A phenylalanine on a helix of the target, a DUF3024 domain-containing protein from Alphaproteobacteria, sits amid a hydrophobic patch bordered by aspartates and glutamates. A 66-residue minibinder covers this site with its first and third helices.

Target sequence: MYDLRMLYDETVARIEAFDDANGGGVGSYKNKGSCHLYLLETEAPIARLKPTGNGDEVRLGYWSHRRKWEDIDDMGGVVMPLDDALEFIANEAIFWTWT

Starting binder: PSEHLELFIPLLKFFAERYGAFDELEKEFLSMSEKEQEEKMPHFYQRMMKELRRQRRKEAAAAAAQ

The two are predicted to dock like this:
Amino acid sequence: MYDLRMLYDETVARIEAFDDANGGGVGSYKNKGSCHLYLLETEAPIARLKPTGNGDEVRLGYWSHRRKWEDIDDMGGVVMPLDDALEFIANEAIFWTWT
Amino acid sequence: PSEHLELFIPLLKFFAERYGAFDELEKEFLSMSEKEQEEKMPHFYQRMMKELRRQRRKEAAAAAAQ
């Protein structure tokens, strides 16, 4: 049985470590079991990461042109390891559209 | 192209860079016209996720064998 609080805390710590390694400036907060990433300077949304409970996997969401958090498709979104998700977010312009 | 397709292509390339097992999936998808890509993206997404899970099982097995 996963302790969701421990899973969330571990996820936040890894996000912060990644951000520190990449120059800083990204904040995060918990909302309904997800970690929401935003730019500290502008408060613009970057990404939403929801731990799935399967190891370090997270479901990745983005802030769409419809001004809503969306998954990539209608089939439950994209799920990948947390480190892969962070690297993908860092390198893909769609997550930085609103910053 | 749809916002979903604009995200899926970079995602597929990202996994192809990380895991060699995605190269044929990437080649097949990118060879399609944009219309075919839009129509078949849900199928390719499921294939990508299945292969990612297979790769994760292989990594876990290798780690356990150390």

The structures are predicted, and every verdict on binding is computed from them rather than measured.

That phenylalanine is the target's Phe88, and at the start it meets Leu7, Pro10, Leu11 and Phe14 of binder helix 1. Helix 3 lies along the target's stretch from Asp73 to Pro81. Each mutant is made from, and compared with, the best design so far, called the working design.

## Mutant 1: P42A+R56F

Predicted affinity following P42A+R56F turns out lower. In helix 3 of the starting binder, Pro42 rests against the target's Met75, while Arg56 forms a salt bridge with target Asp56 and leans on Pro81. The mutant cannot be placed reliably on the target. Phenylalanine cannot keep the salt bridge, a plausible cost, but the smaller side chain at position 42 may matter too.

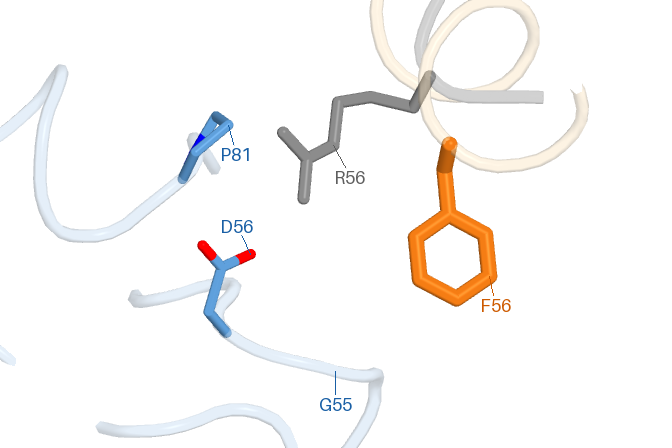
R56F laid onto the earlier design's pose near Gly55, Asp56 and Pro81, with the old side chain gray, the new one orange and target residues blue. Dashes in these pictures mark polar contacts in a single prediction; only those that persist from model to model count as bonds in the text.

## Mutant 2: H4R+P10R

Should H4R+P10R be made, recognition of the target is predicted to improve. His4 in helix 1 lies against the target's Ile72 and Asp73. Arg4 keeps the Ile72 contact, forms salt bridges with Glu70 and Asp74, and hydrogen-bonds to the backbone of Asp71, though it comes close to the target's positive Arg66. Arg10 touches target Phe88 and Glu92 as the proline does, and adds a salt bridge to Glu92.

Both arginines seem to suit the acidic border, and their contributions cannot be separated. This mutant becomes the working design.

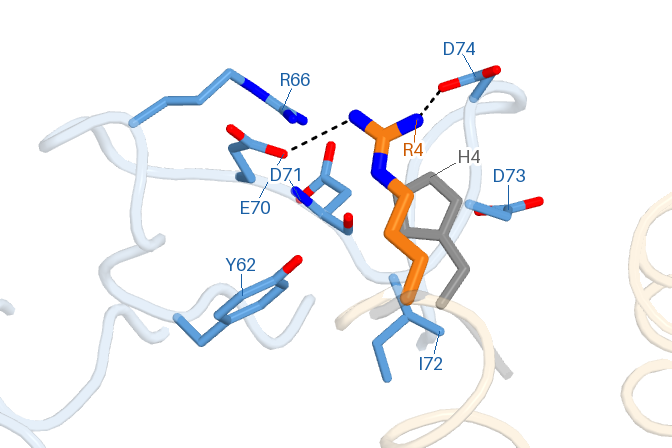
H4R among target residues including Arg66, Glu70, Asp71, Ile72 and Asp74.

## Mutant 3: L7T+F14Y

Swapping in L7T+F14Y is expected to leave a far weaker binder. Leu7 nestles among the target's Tyr62, Ile72, Phe88, Ile94 and Phe95, and Phe14 lies across its Asp84, Glu87 and Phe88. No dependable bound arrangement emerges for the mutant. A small, polar threonine would probably fill the hydrophobic pocket poorly, but this pair alone cannot show which substitution is responsible.

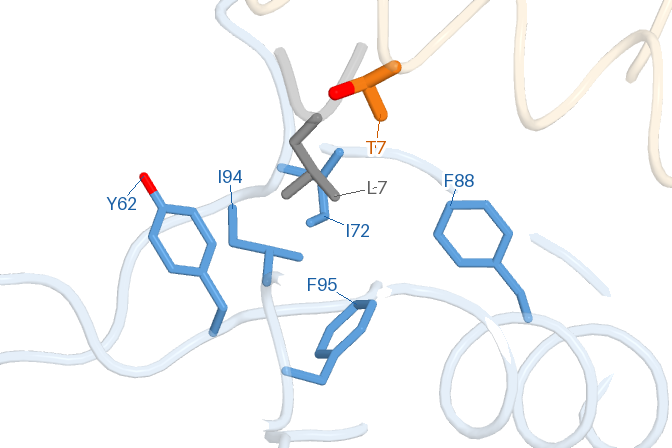
L7T with the target's Tyr62, Ile72, Phe88, Ile94 and Phe95.

## Mutant 4: Y45I

The Y45I mutant, set against the working design, is a far stronger binder in the prediction. Tyr45 in helix 3 contacts the target's Asp73, Gly77 and Val78 and hydrogen-bonds to the Gly77 backbone. Ile45 gives up that bond and sits against Ile72 and Asp73. Elsewhere, binder Met48 now reaches target Val78, and binder Glu3 reaches Ser64.

A compact hydrophobic side chain may let the binder settle more snugly, which could outweigh a lost hydrogen bond. Y45I is carried forward.

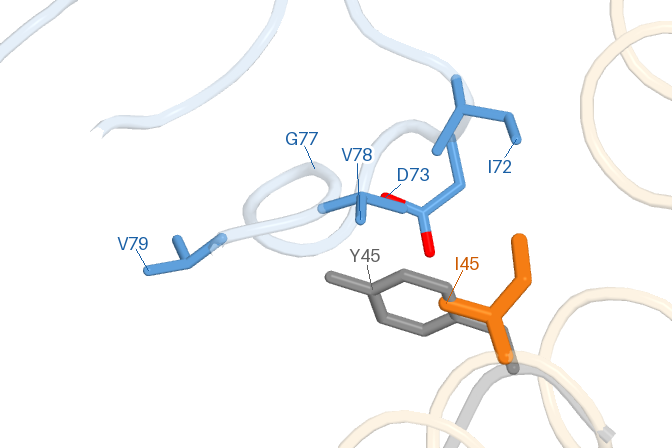
Y45I beside the target's Ile72, Asp73, Gly77 and Val78.

## Mutant 5: F14N

Consider F14N, which greatly worsens modelled binding. Where the Phe14 ring spans the target's Asp84, Glu87 and Phe88, asparagine touches only Phe88, and the binder's Tyr19 also stops resting against Asp84. The short amide appears unable to replace a broad, flat surface against this target helix.

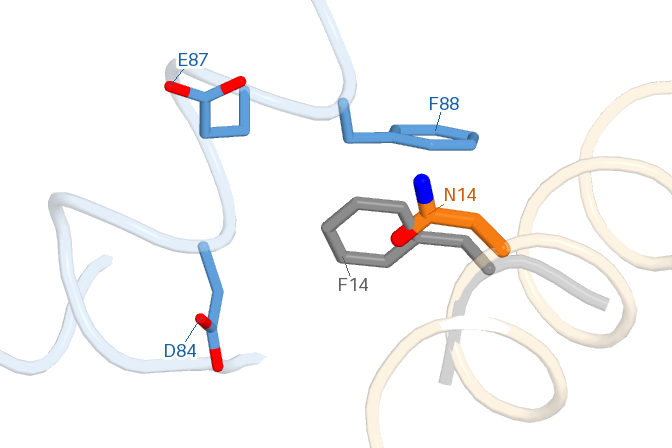
F14N facing the target's Asp84, Glu87 and Phe88.

## Mutant 6: R4H+L11E

In the event of R4H+L11E, affinity is predicted to decrease sharply, and the binder's placement becomes uncertain. Restoring histidine removes the arginine that pairs with the target's Glu70 and Asp74. L11E puts a negative charge where leucine meets the target's Val78 and Phe88. Burying a carboxylate is generally costly, and the starting design docks with His4, so Glu11 is the likelier cause of the uncertain placement, though it is not tested alone.

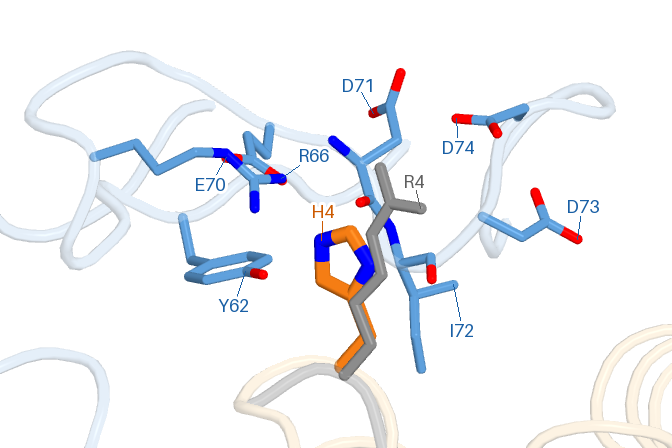
R4H laid onto the earlier design's pose, near the target's Glu70, Ile72, Asp73 and Asp74.

## Mutant 7: F14D

Computed affinity following F14D turns out far lower. There is no trustworthy complex from which to read new contacts. Aspartate removes the ring that covers the target's Phe88 and would bring a negative charge beside its Asp84 and Glu87, so lost packing and repulsion probably act together.

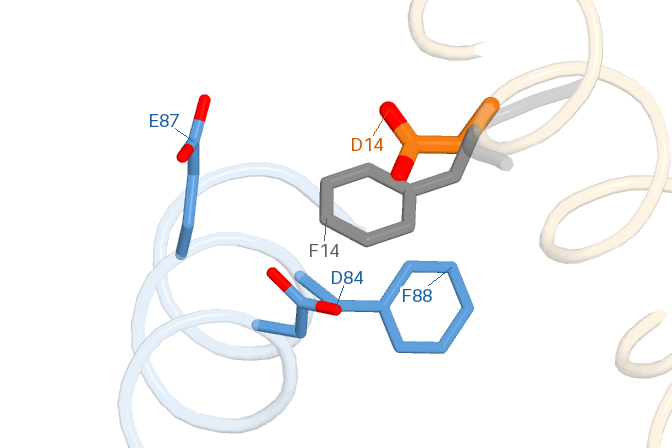
F14D laid onto the earlier design's pose beside the target's Asp84, Glu87 and Phe88.

## Mutant 8: F14L+R18Y

Should F14L+R18Y be made, recognition is expected to deteriorate badly. In the working design, Phe14 lies on the target helix, and Arg18, a turn further along, forms a salt bridge with target Asp84. The mutant finds no convincing position. Leucine offers less flat surface and tyrosine has no positive charge, so either or both could account for the loss.

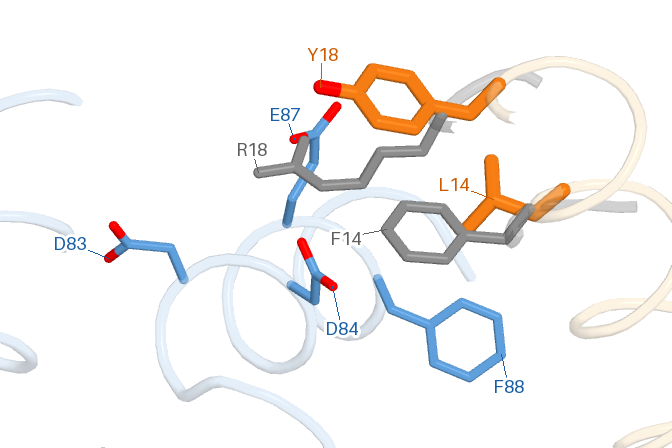
F14L+R18Y laid onto the earlier design's pose, with the target's Asp83, Asp84, Glu87 and Phe88.

## Mutant 9: I45R

Swapping in I45R leaves a much weaker predicted binder. Arg45 gains a salt bridge with the target's Asp73 and reaches Met75, Gly77 and Val78, but lacks isoleucine's contact with Ile72. Meanwhile, binder Glu3 trades its hydrogen bonds to target His65 for one to Tyr62, leaves Ser64 and approaches the like-charged Glu70.

Like the original tyrosine, arginine is long and extends toward Gly77, which may shift how the binder sits. A new salt bridge has to be weighed against what changes around it.

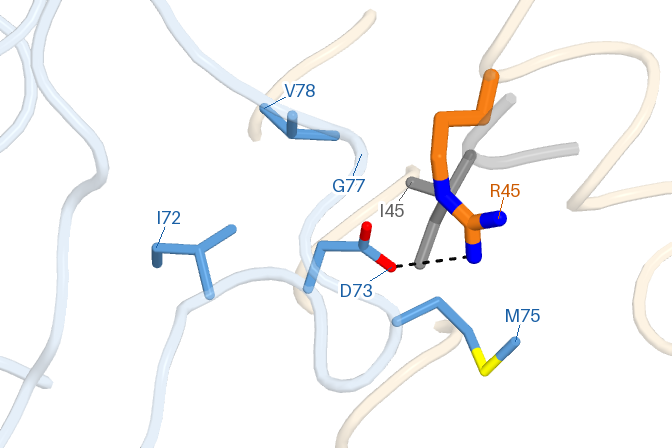
I45R with the target's Ile72, Asp73, Met75, Gly77 and Val78.

## Mutant 10: F8Y

The F8Y mutant, set against the working design, is modelled as a roughly equivalent binder. Phe8 in helix 1 rests on the target's Ile72, which tyrosine only grazes. Binder Leu52 gains contact with target Pro81 and binder Arg53 pairs with Glu57, while binder Met48 loses Val78. These shifts may offset each other, and Phe8 stays.

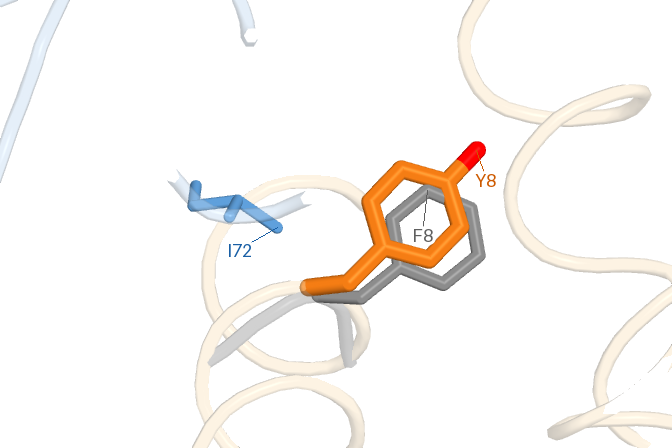
F8Y next to the target's Ile72.

## Mutant 11: F14Y

Consider F14Y, which leaves predicted binding about where it is. Tyrosine preserves the ring's contacts with the target's Asp84, Glu87 and Phe88 and adds a hydrogen bond to Asp84, while binder Glu3 picks up target Ile94. The ring seems to be what matters, with the new bond perhaps only repaying the hydroxyl's lost bonds to water.

The working design keeps Phe14. This tolerance also points to L7T as the problem in mutant 3, although that mutant still has Tyr45.

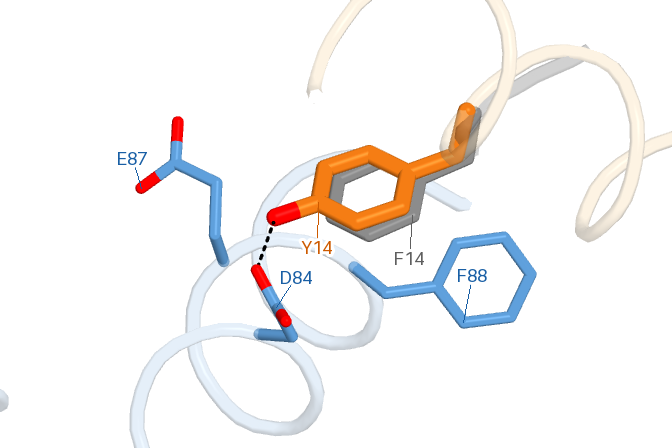
F14Y against the target's Asp84, Glu87 and Phe88.

## Mutant 12: M48R+L52S

With M48R+L52S, affinity for the target is expected to fall steeply. Met48 and Leu52 in helix 3 lie on the target's Val78 and Met80 respectively, and neither replacement holds a lasting contact. Binder Met49 also loses Val78 and Val79, and binder Arg56 loses its salt bridge with Asp56. Making this hydrophobic face polar appears to loosen the helix beyond the substituted positions.

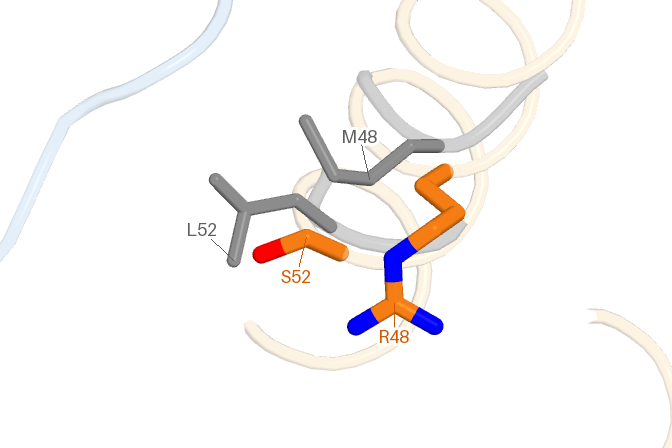
M48R+L52S, with the old binder laid onto the new pose.

## Mutant 13: F15Q+M49F

Modelled affinity following F15Q+M49F turns out much lower. Phe15 in helix 1 presses on the target's Met80, whereas glutamine merely brushes Met80 and Asp84. Met49 touches target Val78 and Val79, but the stiffer phenylalanine keeps only Val79. Binder Tyr19 loses its hold on Asp84 as well, hydrogen bond included. Both substitutions thin the hydrophobic contact around the target strand, so they may share the blame.

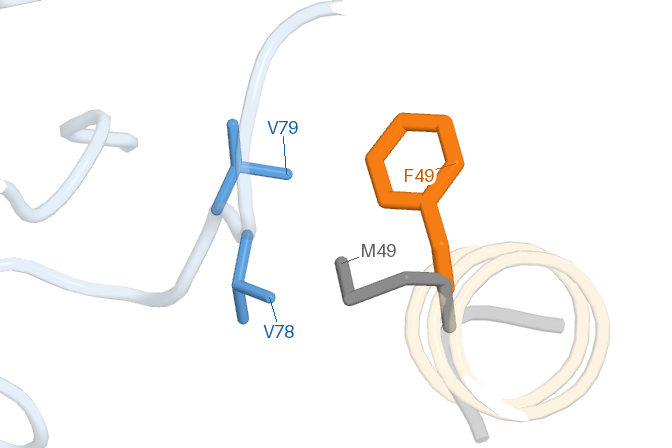
M49F beside the target's Val78 and Val79.

## Mutant 14: L11I+F14L

Should L11I+F14L be made, predicted recognition deteriorates severely. Ile11 retains leucine's contacts with the target's Val78 and Phe88 and adds Met80. Leu14 keeps Phe88 but loses Asp84 and Glu87, and binder Tyr19 no longer rests against Asp84. The same losses occur with F14N, which suggests that the missing ring is the main cause, without clearing L11I.

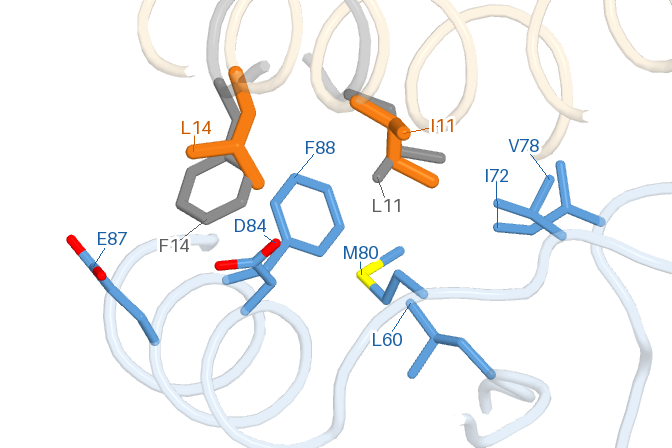
L11I+F14L with target residues including Val78, Met80, Asp84, Glu87 and Phe88.

## Mutant 15: E3Y+L11W

Swapping in E3Y+L11W is predicted to leave a far weaker binder, with no well-defined position on the target. Glu3 in the working design lies against the target's Tyr62, Ser64 and His65, hydrogen-bonding to the histidine's side chain and backbone. Tyrosine may not reproduce those bonds, and tryptophan may be too bulky for Leu11's place between target Val78 and Phe88. Neither explanation can be checked against new contacts.

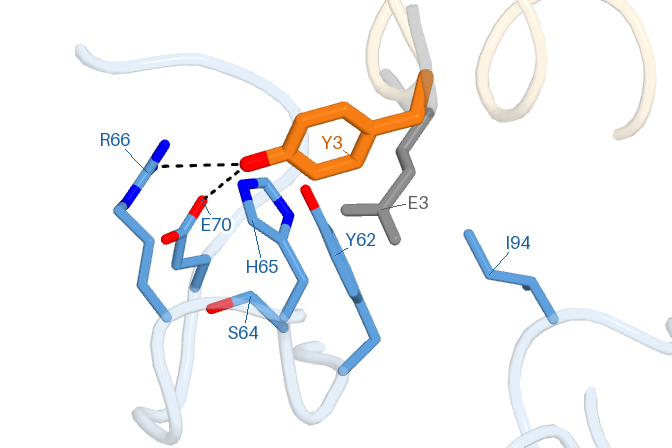
E3Y near the target's Tyr62, Ser64, His65 and Glu70.

## Mutant 16: L7I+K27D

The L7I+K27D mutant, set against the working design, is computed to be a stronger binder. Ile7 keeps leucine's contacts with the target's Tyr62, Ile72, Phe88 and Ile94 but loses Phe95. Position 27, in helix 2, makes no persistent target contact as either lysine or aspartate. Binder Arg4 is no longer close to the target's Arg66, which may ease repulsion, but the contacts do not clearly explain the gain or assign it to either substitution. Both are kept.

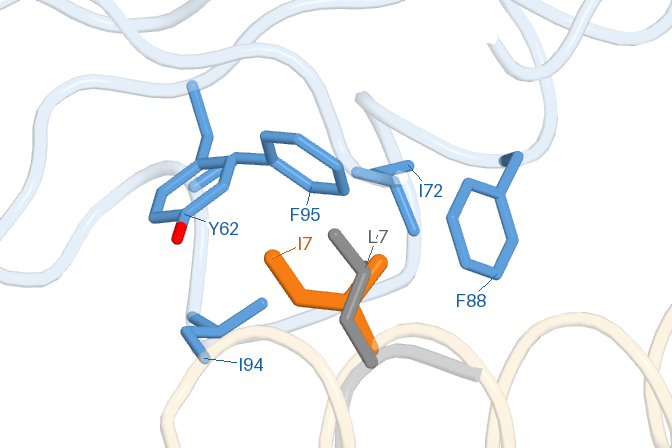
L7I among the target's Tyr62, Ile72, Phe88, Ile94 and Phe95.

## What the predictions favor

The best design overall is mutant 16, which carries H4R+L7I+P10R+K27D+Y45I and is predicted to bind far better than the start, with a confidently modelled interface.

Final binder: PSERLEIFIRLLKFFAERYGAFDELEDEFLSMSEKEQEEKMPHFIQRMMKELRRQRRKEAAAAAAQ

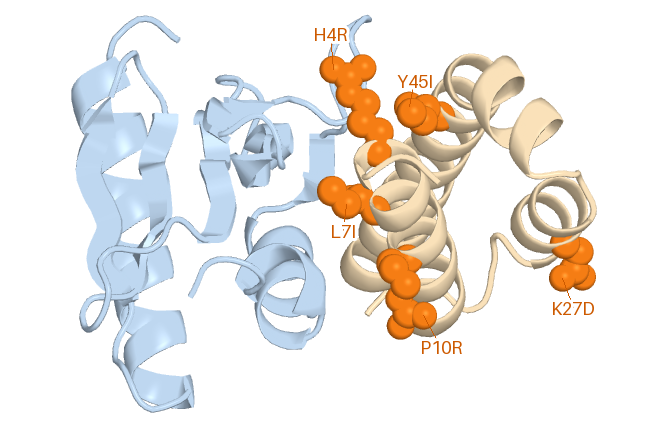
The whole final complex, with the target pale blue, the binder pale orange and side chains that differ from the start as orange spheres.

The predictions favor a hydrophobic face on helix 1 around the target's Phe88: isoleucine or leucine at binder position 7, leucine at 11, and an aromatic ring at 14, where phenylalanine and tyrosine do about equally well. On helix 3 they clearly prefer a compact isoleucine at 45. Binder Phe15, Met48, Met49 and Leu52 cover the target's Val78 to Met80 and appear worth keeping, though they are changed only in pairs.

Around this core, the favored design meets the target's acids with arginines: Arg4 pairs with Glu70 and Asp74, Arg10 with Glu92, Arg18 with Asp84, and Arg56 with Asp56 and Glu57. Binder Glu3 and Tyr19 add hydrogen bonds to target His65 and Asp84 respectively.

The predictions argue most directly against losing the ring at 14 or placing tyrosine or arginine at 45, even when these offer a polar bond. Paired substitutions also caution against polar or charged side chains at 7, 11, 15, 48 and 52, and against extra bulk at 11 and 49.